Client: How does a nanobody grip a strand where acidic and greasy side chains alternate? My target is a secreted protein from Pseudomonadota, possibly just one domain.

Target: MTMMVKDPGTRIDFEIDWAAAYPDGQAIVASAWAVVPDEEGGLSIAGSAHDLTQATVTLATGVAGHVYRVTNRVTMSDGQIDERSVAVRVEER

Starting nanobody: EVQLVESGGGLVQAGESLRLSCAASGSISRYDLLGWYRQPPGKQREGVAAILPGSIRGYAESVKGRFAISKANAKNTVYLQMNSLRPEDTAVYYCKVAQDGEEYWGQGTQVTVSS

A model of the two together, with the target as the first chain:
């Protein structure tokens, strides 16, 4: 599996365009992000936001050599709940 | 073995825009990472932007809001739109594609931003 690589001292942003999966125009009414594993010094959420079609997250920190799964869980205007994930590997550079 | 050729680099003044193109010799739709990396003078190569499965795009925080990655599968081309350029964006920019950890890189295109 190909993963996004991050240094512990840098920040990266992800954005997910949910509109592509909802052709009837459903909108995001709630968005949550989670990072697993949850550990001391681990990859952390420094910020997040969403609009009607996109969800974004800023990620910071992380333990070098560790891989994290970052998941966005959204509730859509029609009540559907959906999720997408990305893997992040943290490496000292 | 896919070949990647970057183009669109050059010398510009701070605040200007450039659009980089990465033309692939084969289909780009088979890869699970399409990305741009850069190597500033005297520094290690760093990630700039990537397209991932599931309509996910990742950006270095230093370029978020100024750079936009995109692709055209029918043209086997990956793009990087670079707006509001700064002198610290000066680097050789490399295109990368990857699948299951196997990576293929272009030769790079120079971007120089003068103040």
């Amino acid at each position: 599996m190909t993963m996004m690589v991050k240094d512990p001292g840098t920040r990266i942003d992800f954005e997910i365009d949910w509109a592509a999966a909802y052709p009837d125009g459903q909108a995001i009414v709630a968005s949550a992000w989670a990072v697993v594993p949850d550990e001391e010094g681990g990859l952390s959420i420094a910020g997040s936001a969403h609009d009607l079609t996109q969800a974004t997250v800023t990620l910071a920190t992380g333990v070098a050599g560790h891989v994290y799964r970052v998941t966005n869980r959204v509730t859509m205007s029609d009540g559907q709940i959906d999720e997408r994930s990305v893997a992040v590997r943290v490496e000292e550079r | 073995e896919v070949q990647l050729v970057e183009s669109g680099g050059g010398l510009v003044q701070a605040g200007e825009s450039l659009r980089l193109s990465c033309a692939a010799s084969g289909s780009i739709s088979r890869y699970d990472l399409l990305g741009w990396y850069r190597q500033p003078p005297g520094k290690q190569r760093e990630g700039v932007a990537a397209i991932l499965p599931g309509s996910i795009r990742g950006y270095a925080e230093s370029v978020k809001g100024r750079f936009a990655i995109s692709k055209a599968n029918a043209k086997n081309t990956v793009y990087l739109q670079m707006n509001s350029l700064r002198p610290e964006d000066t680097a050789v920019y490399y295109c990368k594609v990857a699948q299951d950890g196997e990576e293929y890189w272009g030769q790079g295109t120079q971007v120089t931003v003068s103040s």

Consultant: In the starting model, the binder's CDR2 pairs backbone to backbone with that strand at target D13, E15 and D17, while CDR1 and CDR3 meet target T2. Every structure and outcome here is computed, not measured. Numbering is sequential along each chain, rather than by an antibody scheme. Each step makes substitutions in the binder and is compared with the working design, the best so far.

Client: Binder Y59 pairs with target D13's backbone and rests against E15. Is Y59L predicted to bind more strongly?

Consultant: No, it appears to bind far more weakly, with no reliable pose. Leucine, shorter and nonpolar, probably makes a poor neighbour for these acids.

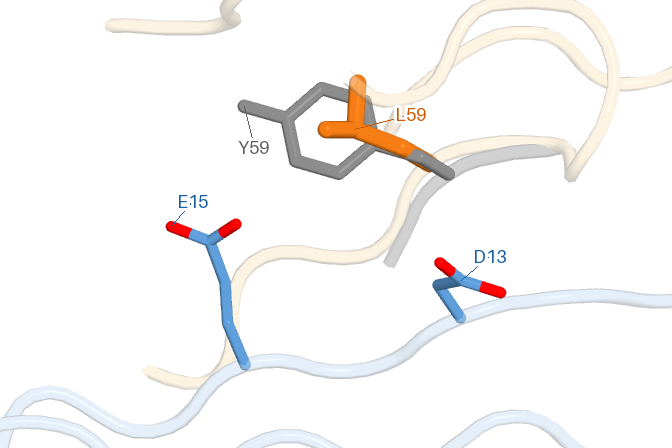
Y59L overlaid on the earlier pose near target D13 and E15, with the old side chain gray, the new orange and target residues blue. Throughout, dashed lines are the polar contacts of just the one model drawn; the description keeps to bonds found in a majority of the models.

Client: S55 pairs with target D17, I56 contacts target F14 and I16, and CDR3's A98 grazes target T2. How would S55H+I56T+A98H compare?

Consultant: Much lower predicted affinity, and no dependable pose. Threonine may cover the greasy patch poorly, but no substitution is isolated.

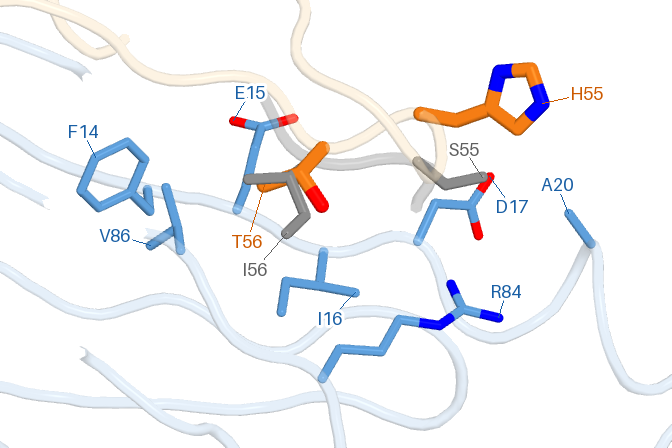
S55H+I56T overlaid on the earlier pose near target F14, I16 and D17.

Client: CDR1's D32 and CDR3's Q99 only brush target T2, while I56 lies on that patch. Is D32T+I56K+Q99N worth it?

Consultant: Probably not; binding is predicted to fall sharply, and the placement becomes uncertain. Burying lysine's charge among hydrophobic residues is one plausible cause.

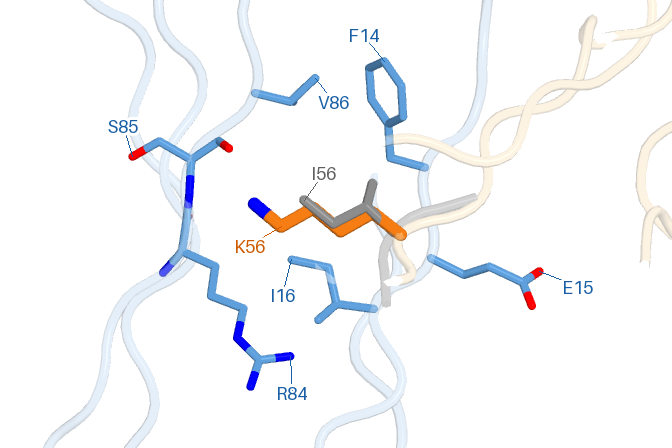
I56K overlaid on the earlier pose near target F14, I16 and V86.

Client: R57 pairs with target E15, G58 skims target M4, D13 and F14, and D32 brushes target T2. Is binding preserved in D32N+R57K+G58A?

Consultant: No, it's greatly reduced in the prediction, without a trustworthy pose. Position 58 may lack room for a methyl group, though the substitutions can't be separated.

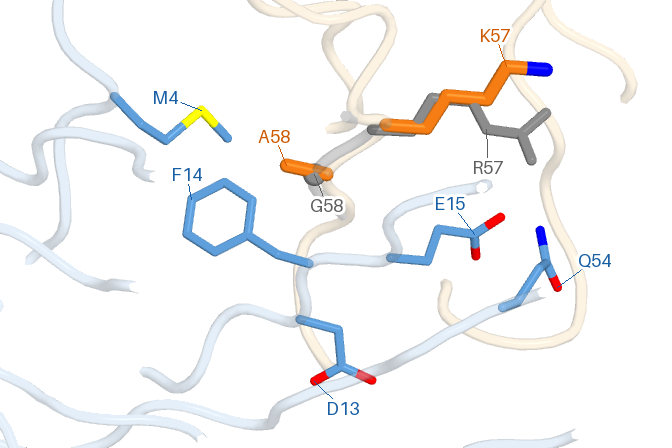
R57K+G58A overlaid on the earlier pose near target M4, D13, F14 and E15.

Client: S55 both pairs with and leans on target D17. Should S55Y bind worse?

Consultant: No, it should bind better, by the predictions. Tyrosine keeps those contacts and reaches target A20 and A21 in a helix, probably burying more surface, although binder A50 loses touch with target M4. S55Y joins the working design.

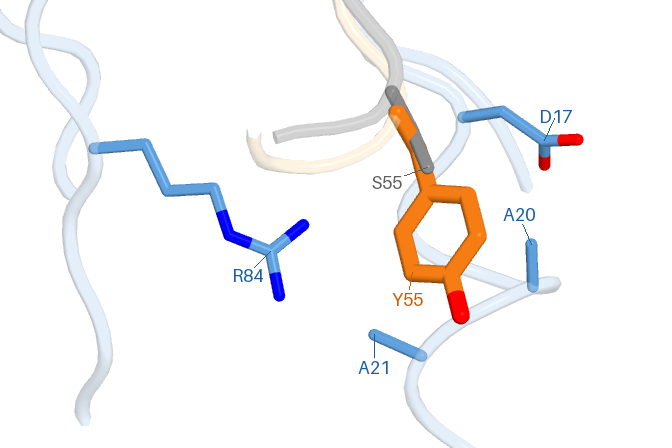
S55Y beside target D17, A20 and A21.

Client: R57 pairs with target E15 and lies against it. Is R57K alone predicted to be an improvement?

Consultant: No, roughly equal. Lysine keeps the positive charge and both contacts, and binder A50 regains target M4. The working design keeps arginine.

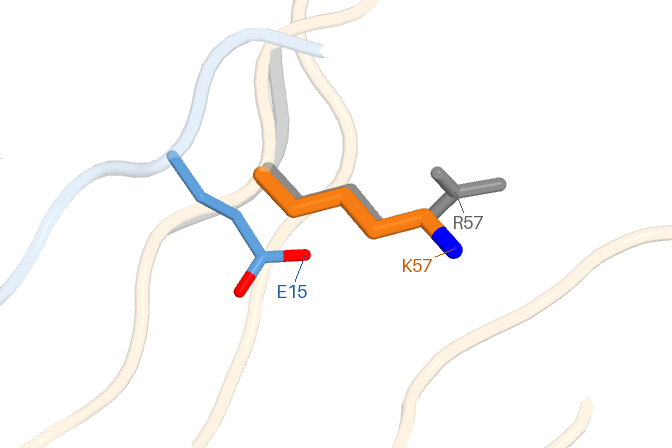
R57K beside target E15.

Client: G54, in CDR2, hydrogen-bonds through its backbone to target R84. Is G54L predicted to bind more strongly?

Consultant: No, it appears comparable. Leucine retains the bond and settles against R84, and the binder touches target T2 and M4 more, yet these additions bring no clear gain. It isn't adopted.

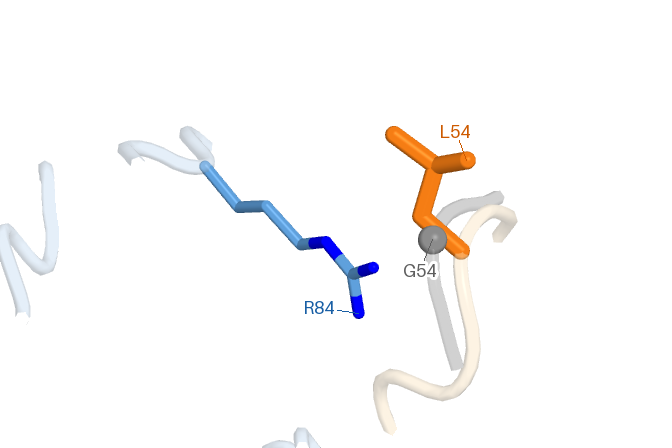
G54L beside target R84.

Client: Q99 has no lasting contact with the target. How would Q99M compare?

Consultant: Predicted affinity is roughly unchanged. Methionine finds no partner either, which probably explains it, although binder I56 picks up target V86. Glutamine stays.

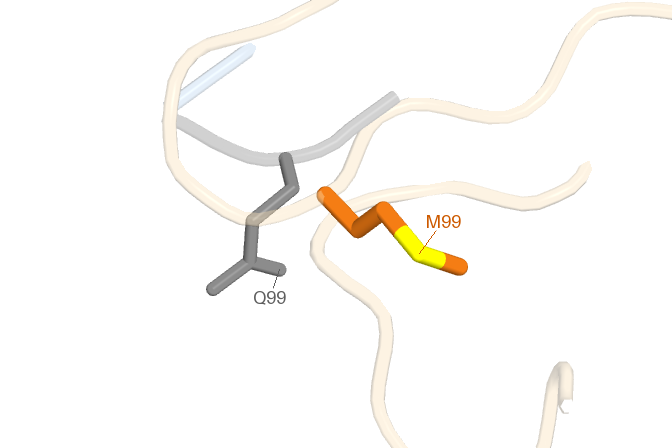
Q99M, with no target residue close enough to draw.

Client: CDR2's A50 now lacks a steady contact, G54 bonds to target R84, and Y59 pairs with target D13. Is A50W+G54L+Y59R worth it?

Consultant: Probably, yes. A gain in binding is predicted. W50 covers target M4 and I12, L54 rests on R84, and R59 adds salt bridges to target D13 and E15. Binder D32 also engages target T2. Since G54L alone changes little, tryptophan's bulk or arginine's charge likely contributes. All three enter the working design.

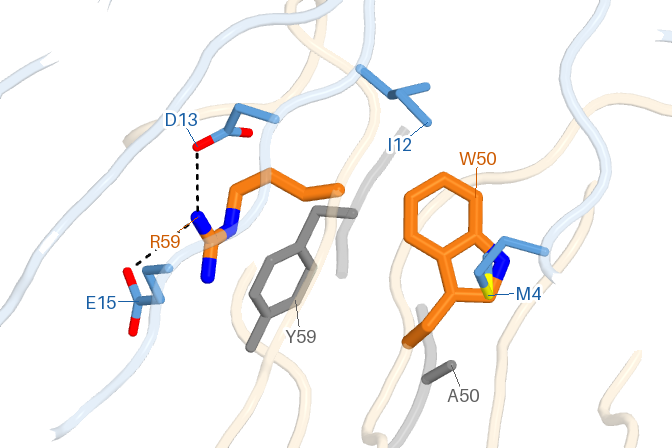
A50W+Y59R beside target M4, I12, D13 and E15.

Client: D32 touches target M1 and hydrogen-bonds to T2, L54 lies on target R84, and Y55 spans target D17, A20 and A21. Is binding preserved in D32L+L54R+Y55V?

Consultant: No, predicted binding drops steeply, with no credible pose. Leucine can't make aspartate's side-chain bonds, arginine may repel R84, and valine is probably too short for the helix. Any could be responsible.

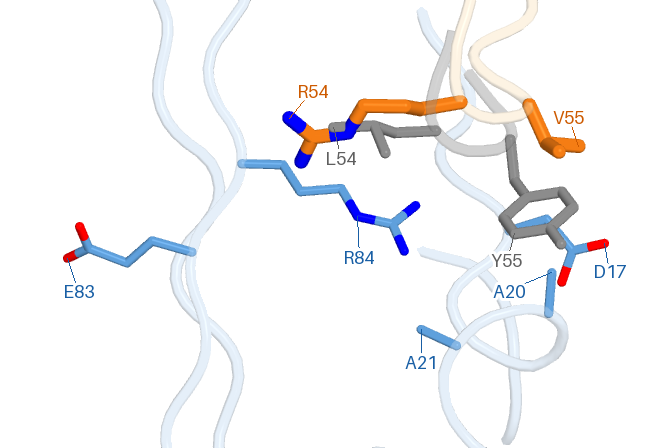
L54R+Y55V beside target D17, A20, A21 and R84.

Client: R59 pairs with target D13 and forms salt bridges to D13 and E15. Should R59L bind worse?

Consultant: Yes, it is predicted to be worse. The backbone pairing survives, but both bridges vanish, and binder D32 and D100 lose contacts at the target's N-terminus. This suggests arginine's charge and reach matter.

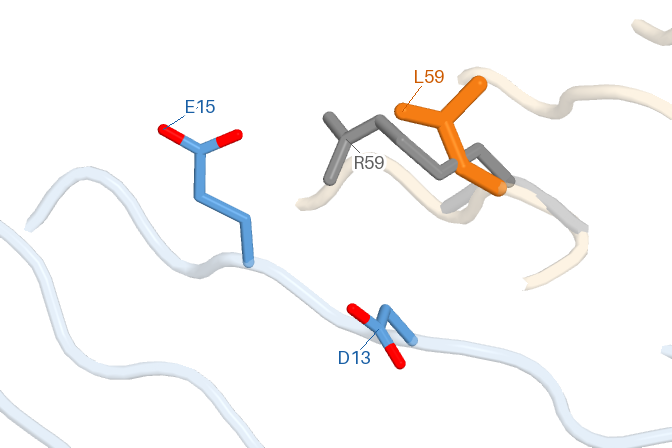
R59L beside target D13 and E15.

Client: Y55 reaches the target's helix, I56 contacts target I16 and V86, and R57 pairs with target E15. Is Y55K+I56Y+R57H a predicted improvement?

Consultant: No, a long step backward, and the pose is unresolved. Losing one ring at 55 or crowding another in at 56 might explain it, as might histidine's weaker charge.

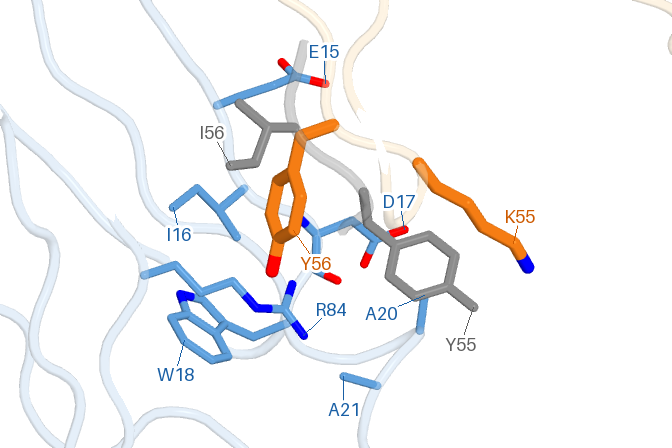
Y55K+I56Y overlaid on the earlier pose near target I16, D17, A20 and A21.

Client: In the working design, R57 holds target E15 only through the backbone. Is R57K predicted to bind more strongly here?

Consultant: Yes, it appears to, and it is carried forward. Lysine keeps the pairing and also lies against E15. Earlier, arginine already has that contact and the swap is neutral, so the benefit seems to depend on the surroundings, perhaps on nearby R59.

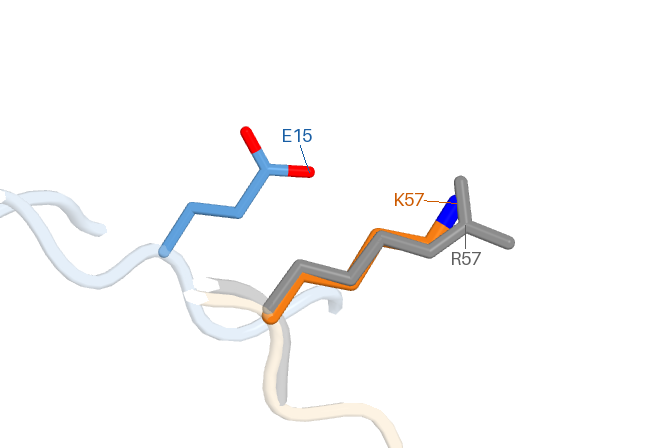
R57K beside target E15.

Client: I56 sits on target I16 and V86, K57 on target E15, and Q99 grazes target T2. How would I56Y+K57N+Q99N compare?

Consultant: Far lower predicted affinity, with no convincing pose. Every variant replacing I56 fares badly, suggesting a snug hydrophobic fit, but each carries other substitutions, here including a lost charge beside E15.

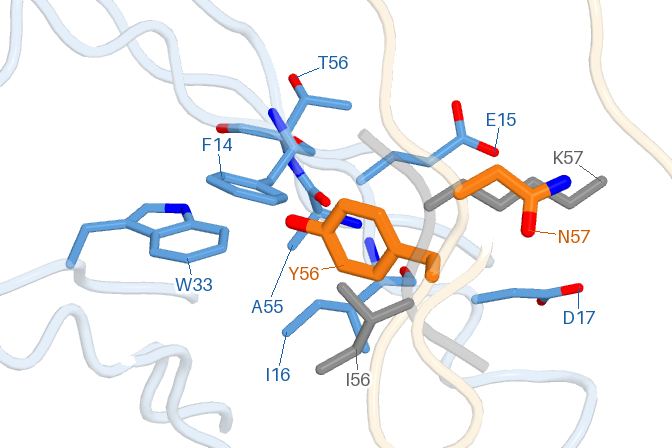
I56Y+K57N overlaid on the earlier pose near target F14, E15 and I16.

Client: W50 covers target M4 and I12. Is W50M worth it?

Consultant: Probably not; binding is predicted to fall. Methionine keeps M4 but misses I12, and binder D32 and L33 lose contacts with target T2 and M4, respectively. The broad ring seems to fill this space better.

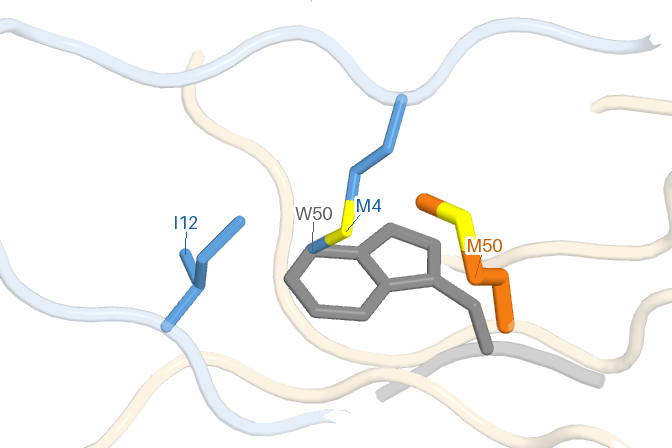
W50M beside target M4 and I12.

Client: W50 covers target M4 and I12, Y55 meets the target's helix, and R59 bridges target D13 and E15. Is binding preserved in W50A+Y55S+R59Y?

Consultant: No, it's heavily reduced in the prediction. These starting residues keep the backbone pairing but give up I12, the helix and both salt bridges. Pairing alone apparently can't make up for those side chains.

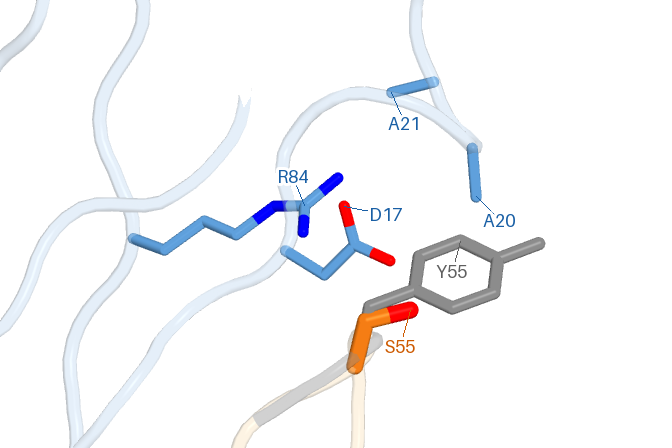
Y55S beside target D17, A20 and A21.

Client: K57 pairs with target E15, G58 skims target D13 and F14, and R59 bridges the target's acids. Should K57P+G58R+R59Y bind worse?

Consultant: Yes, far worse by prediction, with no settled pose. Proline lacks the backbone NH used in strand pairing, arginine may not fit at 58, and tyrosine can't form salt bridges. Their individual shares are unknown.

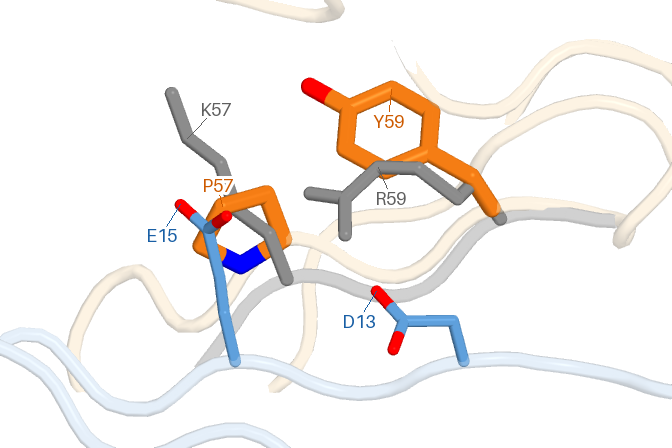
K57P+R59Y overlaid on the earlier pose near target D13 and E15.

Client: Which design comes out best overall?

Consultant: The one carrying A50W+G54L+S55Y+R57K+Y59R. It has a confidently modelled interface and is predicted to bind far better than the start.

Final nanobody: EVQLVESGGGLVQAGESLRLSCAASGSISRYDLLGWYRQPPGKQREGVAWILPLYIKGRAESVKGRFAISKANAKNTVYLQMNSLRPEDTAVYYCKVAQDGEEYWGQGTQVTVSS

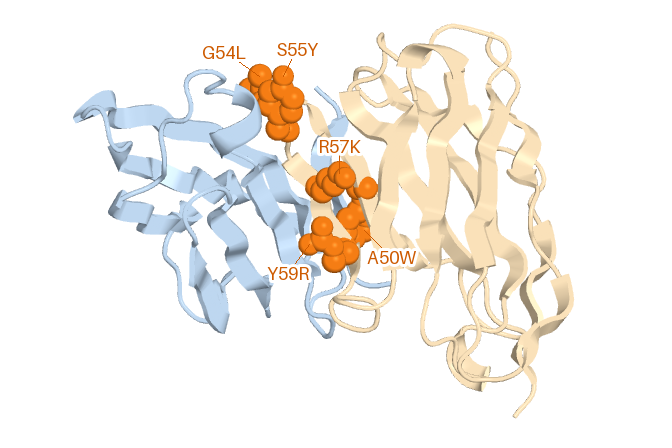
The whole final complex, with the target pale blue, the binder pale orange and side chains that differ from the start as orange spheres.

Client: So what does this target want from a binder?

Consultant: The predictions favor a CDR2 strand whose positions 55, 57 and 59 pair with target D17, E15 and D13. Its side chains should match their surroundings: arginine at 59 for the acids, tyrosine at 55 for the helix, and tryptophan at 50 over target M4 and I12. Lysine at 57 helps only alongside the other adopted substitutions.

Binder L52 and I56 supply hydrophobic contact around target F14, I16 and V86. Framework E61 and K64 form salt bridges with target R11 and D13, respectively, while binder D32 and D100 hydrogen-bond to the target's N-terminus. Leucine at 54 and methionine at 99 make little difference alone.

The predictions argue against leucine at 59 and against shrinking the side chain at 50. More tentatively, since the evidence comes from combined substitutions, they also disfavor replacing I56, enlarging G58 or putting proline in the pairing strand.